Reading a nanobody's interface with a 2Fe-2S ferredoxin domain

The starting design is a 124-residue nanobody that sits against a 2Fe-2S ferredoxin-type domain-containing protein, using its framework and all three binding loops (CDRs).

Target sequence: MARLIITSDDEQQEFELEDNSSIIDPCESAGIPFACTEGVCGTCVIEVLEGQDSLSDFTEEEKDFLGEPEDSIERLACQCRIKDGCVKITF

Starting design: QVQLQESGGGLVQAGGSLRLSCTTSGRTDDIWVLSWFRQAPGEEREFVGAWNARRGNIRYADSVKGRFTISRDNAKNTFYLQMNSLKTEDTAVYYCAALVLSHRNDGGGNELYWGQGTQVTVSS

Folding the sequences together gives this model.
């Protein structure tokens, strides 16, 4: 099992997820906007506070929108899977 | 804190052209992405194209590449969608949307603002 922690406005929500699962549902529940889920519109942008290594690699859509991984602490939530461990994000 | 207003919709014959405008106001310096979406009756909202204000790049949906062009006029705070070679399948309400960056002083996460939409009808 993996843990996803989502913070916003001093609020924190935790979700327990199967390893290698999409984070779209918990992110949408927390209020992250999703105008698409295909990585083209960029509305689902998040900041990774902890656990970047526990998220899947950047997709080409993410690199096109956000830049190279070493230049960004941001991800597109619709493109992420949580591999394992604990990930903490904000939006 | 960002307001969006679309204009320029209307009735046009297939093969024709139309230019949509989206005027932005309010805290426009914080806009990360300006985008166009469309929604036909009974269908889900579809991405059309977007301008990433931070990187300066423009992206289009495959269905409109080569026919639609996004441009902007920063002096007028206006975001355009030039639609050429229109097809009946392009008939929809077109929406402008703005993703505004979260600032800790703004009291929330990133916010997505929508315009009210402008109807485009393409007749055969």

Structures and binding changes alike are computed for each variant, not measured. Numbering is sequential along each chain.

In the binder's CDR1, Trp32 lies against target Val45, Phe65 and Glu74, and Val33 also meets Phe65. In CDR2, Asn52 and Arg59 hydrogen-bond to the target backbone at Phe65 and Gly39, respectively. Framework residues Phe37, Phe47 and Trp114 cover target Ala35, Val40 and Cys41, while CDR3 reaches target Asp9, Pro33 and Thr43. Each step modifies the current lead, initially this design.

Step 1. Problem: Tell me if Val33Ile with Gly107Ala compromises binding. Solution: No, predicted binding is intact, and the current lead stays. The larger isoleucine keeps valine's contact with target Phe65 and adds Gly42, while Ala107 in CDR3 only grazes target Asp9, as glycine does. Binder Arg59 gains contacts with target Val40, Glu61 and Phe65, but these additions bring no evident benefit.

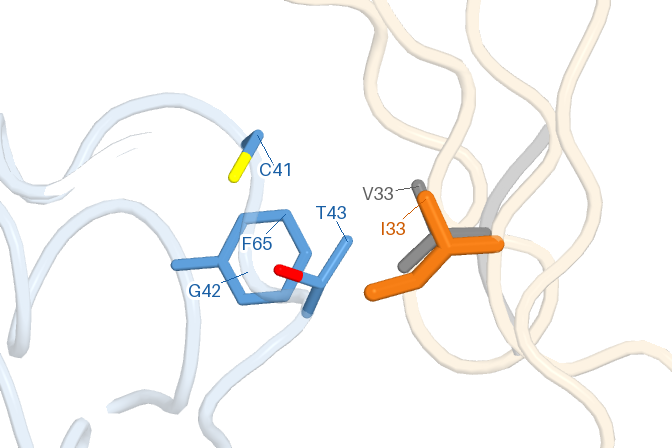
Val33Ile near target Gly42 and Phe65, with the old side chain gray, the new one orange and target residues blue. Each close-up shows one of several predicted models, with close polar atoms joined by dashes; a bond that most other predictions lack is treated as absent in the text.

Step 2. Problem: How does Asn52Tyr with Asn110Trp change affinity for the target? Solution: It is predicted to lower it. Asn52 normally rests on target Phe65 and bonds to its backbone, and Asn110 in CDR3 brushes target Pro33, Val45 and Phe91. Bulky rings may not fit these sites, but the variant cannot be placed reliably, so its contacts are unknown.

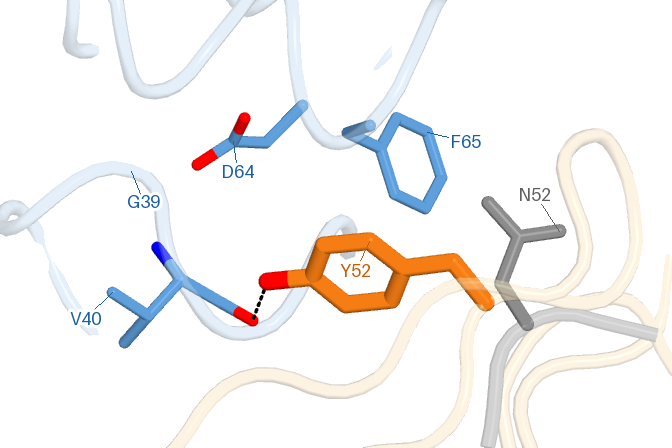
Asn52Tyr beside target Val40, Asp64 and Phe65.

Step 3. Problem: Does Val33Leu with Arg59Phe leave binding intact? Solution: Yes, modelled binding is essentially untouched, and the current lead stands. Leu33 retains target Phe65 and adds Gly42 and Thr43. Phe59 gives up arginine's hold on target Gly39 and Val40 to lie against Phe65. New nonpolar packing may offset the lost hydrogen bond.

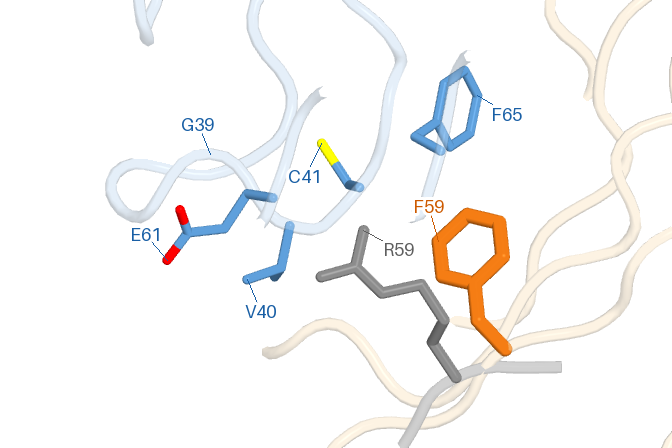
Arg59Phe with target Gly39, Val40 and Phe65.

Step 4. Problem: Does Gly108Asp with Asn110Leu strengthen or weaken the complex? Solution: It weakens the predicted complex, leaving no dependable arrangement to inspect. In the current lead, the Gly108 backbone bonds to target Asp9, so an aspartate here could bring like charges together or restrict the loop. Leu110 also removes a polar amide near target Val45, and either change could be responsible.

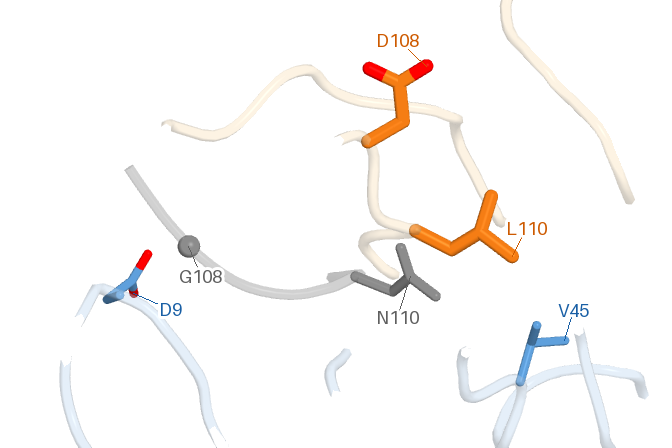
Asn110Leu and Gly108Asp near target Asp9 and Val45.

Step 5. Problem: Frankly, is Asn57Val with Leu112Phe bad news for binding? Solution: No, the prediction is neutral, and neither substitution is kept. Position 57 in CDR2 only skims target Asp64 either way. In CDR3, Phe112 keeps target Thr43 but trades Pro33 for Ala35. Binder Leu99 shifts from target Thr43 to Gly42, and binder Arg59 loses its bond to target Gly39. The patch seems to accommodate a ring without rewarding it.

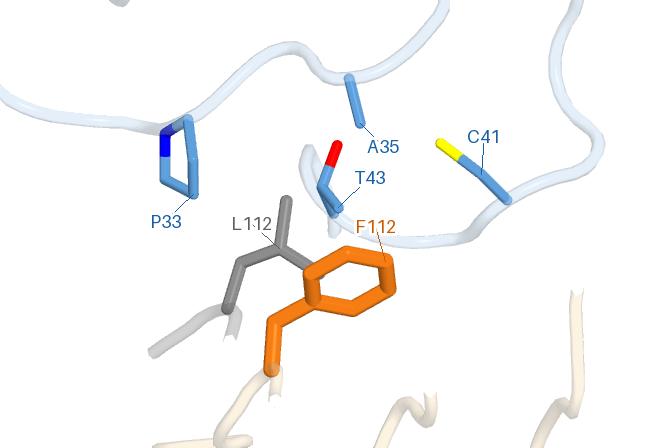
Leu112Phe among target Pro33, Ala35 and Thr43.

Step 6. Problem: Is Gly109His with Leu112Asn something we would regret ordering? Solution: Not really; expected binding is about the same, so the current lead remains. Where glycine hardly reaches target Ser8 and Phe91, His109 leans on Phe91 and bonds to its backbone. Polar Asn112 keeps target Thr43 but loses nonpolar Pro33. With other contacts shifting too, gains and losses may cancel.

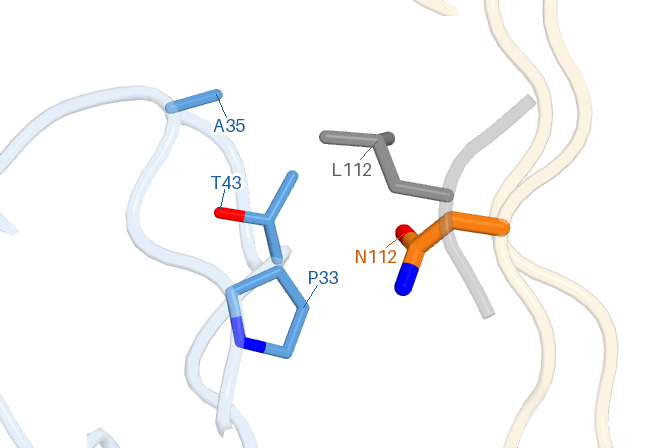
Leu112Asn beside target Pro33, Ala35 and Thr43.

Step 7. Problem: Tell me if Asn57Asp with Arg59Thr compromises binding. Solution: Yes, predicted binding is compromised. Asp57 puts a negative charge where asparagine brushes target Asp64, and Thr59 removes the long, positive side chain that reaches target Gly39 and Val40. Repulsion from this acidic region is plausible, though the variant's placement is too uncertain to confirm it.

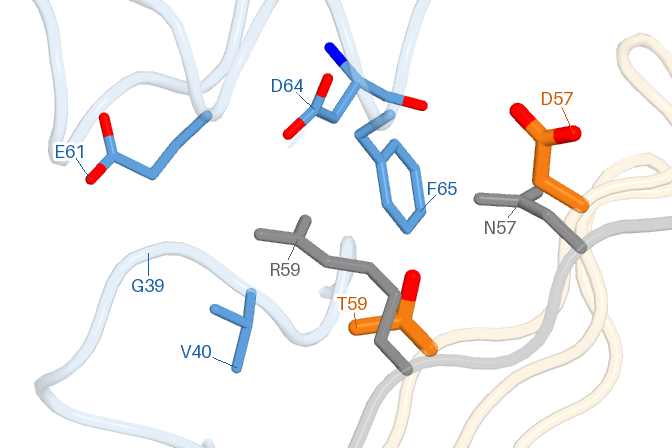
Arg59Thr and Asn57Asp near target Gly39, Glu61 and Asp64.

Step 8. Problem: How does Arg59Leu with Gly109Leu change affinity? Solution: It is expected to leave it about unchanged, and the pair is set aside. Leu59 preserves contact with target Val40 but cannot make arginine's bond to Gly39. Leu109 settles against target Phe91, while binder Leu112 slips off target Pro33. This looks like another even trade.

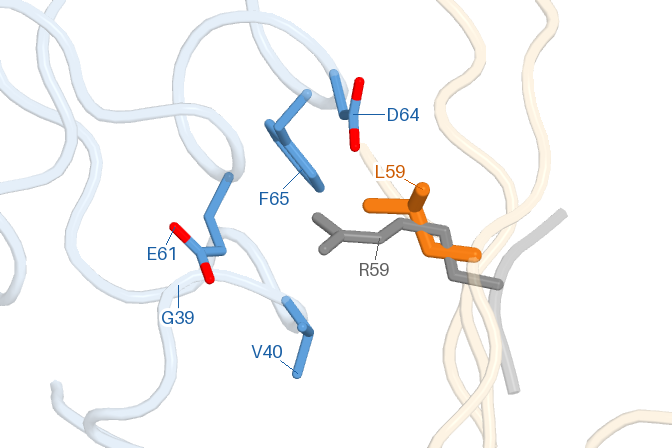
Arg59Leu with target Gly39, Val40 and Phe65.

Step 9. Problem: Does Arg55Asp with Asn110Val leave binding intact? Solution: No, it impairs modelled binding, and no trustworthy geometry emerges. Arg55 in CDR2 ordinarily rests on target Leu66, and reversing its charge may suit this acidic target poorly. Yet steps 2 and 4 also replace binder Asn110 and fare worse, so that lightly touching residue may matter more than it appears to.

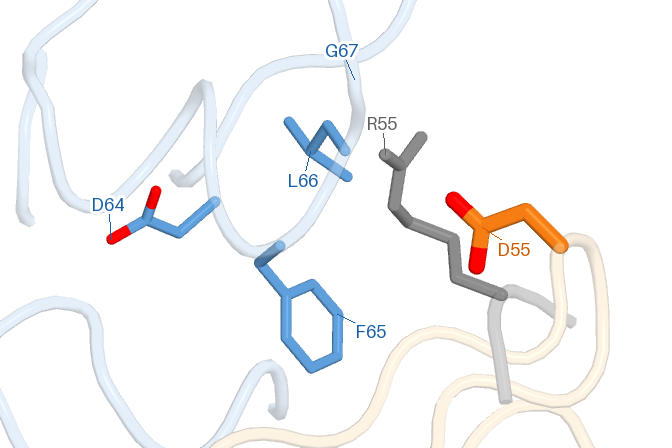
Arg55Asp beside target Asp64, Phe65 and Leu66.

Step 10. Problem: Does Arg55Asn with Gly109Arg strengthen or weaken the complex? Solution: It strengthens the predicted complex, and this variant becomes the current lead. Asn55 exchanges packing on target Leu66 for hydrogen bonds to the backbone of Phe65 and Leu66, a job that suits a short amide. Arg109 lies against target Asp9 and Phe91, offering surface that glycine lacks. Binder Arg59 also engages target Glu61 and Phe65, and binder Asn110 meets target Phe91. Either substitution could supply the gain.

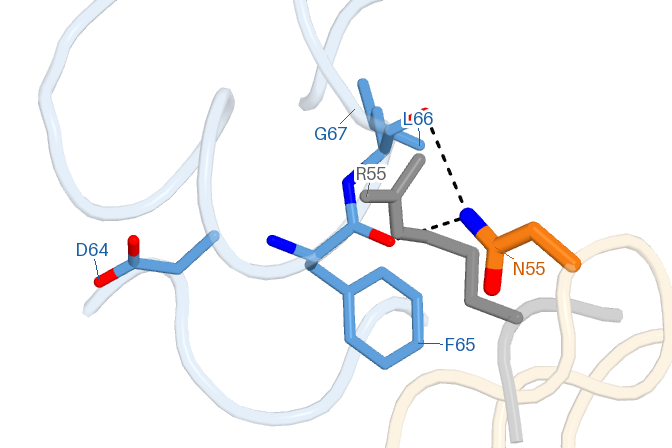
Arg55Asn beside target Asp64, Phe65 and Leu66.

Step 11. Problem: Is Trp32Lys with Gly107Asn bad news for binding? Solution: No, good news: computed binding rises, and both substitutions enter the current lead. Lys32 scarcely reaches target Val45 and Glu74, which tryptophan covers. Asn107, however, bonds to the backbone of target Asp9 as glycine does, packs against it, and adds a hydrogen bond to Asp10. Binder Arg104 gains a salt bridge to target Asp9, and binder Arg54 a bond to the target's Leu66 backbone. These polar gains may outweigh the lost ring.

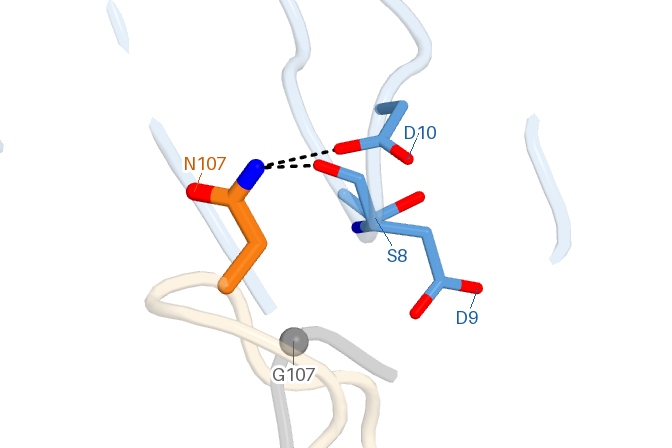
Gly107Asn with target Ser8, Asp9 and Asp10.

Step 12. Problem: Would we regret ordering Lys32Phe with Leu101Met? Solution: No, predicted binding improves, and the current lead takes both. Phe32 restores aromatic packing, against target Val45, Phe65 and Glu74. In CDR3, where leucine makes no lasting contact, flexible Met101 reaches target Val45 and Glu47. Better coverage around Val45 plausibly explains the gain, even though binder Arg104 loses its bridge to target Asp9.

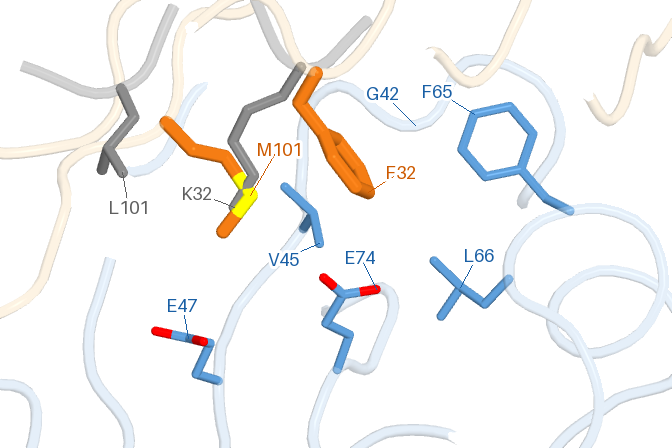
Lys32Phe and Leu101Met among target Val45, Glu47, Phe65 and Glu74.

Step 13. Problem: Tell me if Val33Met with Arg59His compromises binding. Solution: Yes, predicted binding is severely compromised. Met33 keeps target Phe65 but moves from Gly42 to Thr43. His59 bonds to the target backbone at Asp64 and Phe65, abandoning arginine's bond to Glu61, and binder Asn57 loses its own bond to target Phe65. Histidine may disrupt the CDR2 network, although methionine could share the blame.

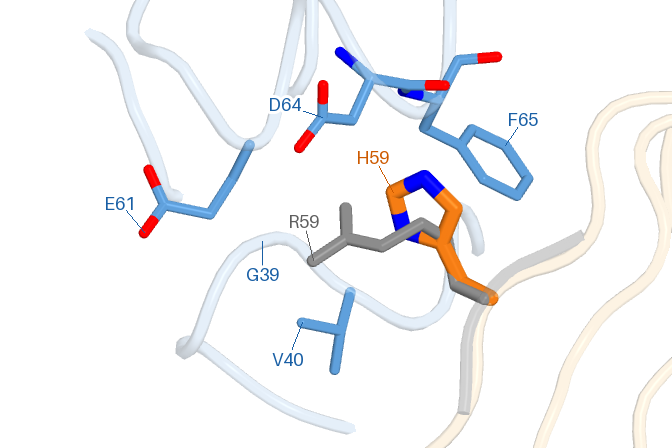
Arg59His near target Glu61, Asp64 and Phe65.

Step 14. Problem: How does Phe32Ile with Arg59Tyr change affinity? Solution: It is predicted to lower it sharply. Ile32 holds none of the ring's contacts with target Val45, Phe65 and Glu74. Tyr59, like histidine, swaps the bond to target Glu61 for bonds to Asp64 and Phe65, and binder Arg54 and Asn57 each lose a bond to the target backbone. Lost packing and a disturbed CDR2 may both contribute.

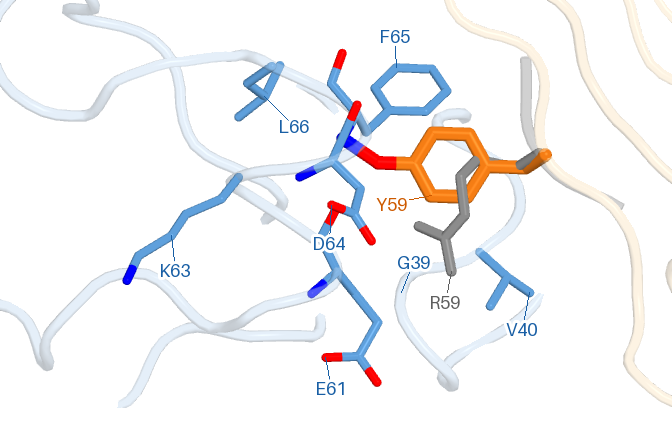
Arg59Tyr with target Glu61, Asp64, Phe65 and Leu66.

Step 15. Problem: Does Arg54Phe with Arg104Lys leave binding intact? Solution: No, it impairs computed binding. Phe54 forfeits arginine's salt bridge to target Glu74 and its bond to the Leu66 backbone. Lys104 remains positive, yet loses the bridge to target Glu47 and merely brushes Leu49 and Thr90. Arginine's reach and shape, as well as its charge, seem useful for pairing with these glutamates.

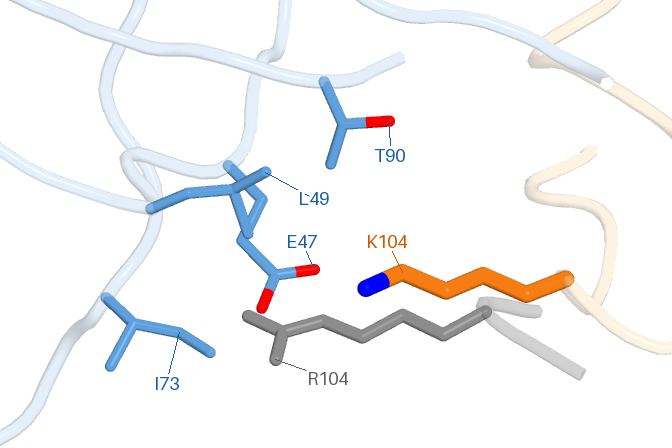
Arg104Lys near target Glu47, Leu49 and Thr90.

Step 16. Problem: Does Asn52Ile with Leu99Tyr strengthen or weaken the complex? Solution: It greatly weakens the modelled complex. Ile52 still touches target Phe65 but lacks the amide that bonds to its backbone. Tyr99 keeps leucine's contact with target Thr43, adds Pro33 and Val45, and bonds to the Val45 backbone. Meanwhile, binder Phe32 and Arg54 both lose target Glu74. The missing polar anchors may cost more than tyrosine supplies, or its bulk may shift the fit.

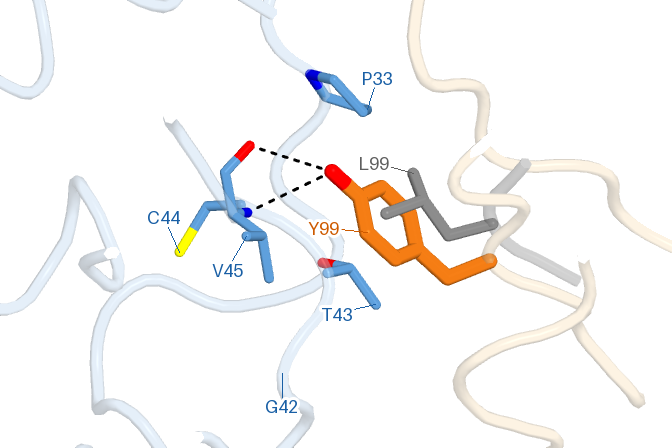
Leu99Tyr among target Pro33, Thr43 and Val45.

The best design overall comes from step 12, with a confidently modelled interface and far better predicted binding than the start. It carries Trp32Phe, Arg55Asn, Leu101Met, Gly107Asn and Gly109Arg.

Final design: QVQLQESGGGLVQAGGSLRLSCTTSGRTDDIFVLSWFRQAPGEEREFVGAWNARNGNIRYADSVKGRFTISRDNAKNTFYLQMNSLKTEDTAVYYCAALVMSHRNDNGRNELYWGQGTQVTVSS

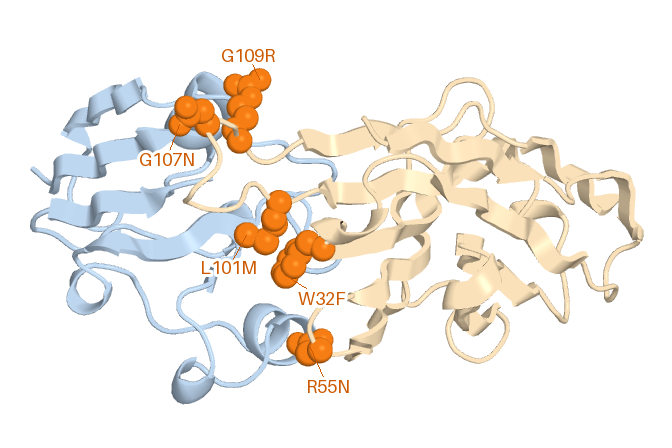
The whole final complex, with the target pale blue, the binder pale orange and side chains that differ from the start as orange spheres.

So what does this target want? Substitutions come in pairs here, so individual preferences are inferences. The predictions favor a nonpolar center: binder Phe37, Phe47 and Trp114 over target Ala35, Val40 and Cys41, with phenylalanine at binder position 32 and methionine at 101 around target Val45. Around it they favor polar side chains. Binder asparagines 52, 55 and 57 bond to the target backbone from Asp64 to Leu66, and binder arginines 54, 59 and 104 reach target Glu74, the Glu61 backbone and Glu47, respectively. The binder's Asn107, Gly108, Arg109 and Asn110 together engage target Asp9, Asp10, Val45 and Phe91.

The predictions disfavor adding aspartates near this acidic surface, replacing binder Asn52 or Asn110, and giving up the salt bridges. Binder position 59 tolerates phenylalanine or leucine in the starting design, but appears to prefer arginine to histidine or tyrosine once the CDR2 network forms. Extra bulk at binder positions 33, 99 and 112 brings no predicted gain in the pairs tried.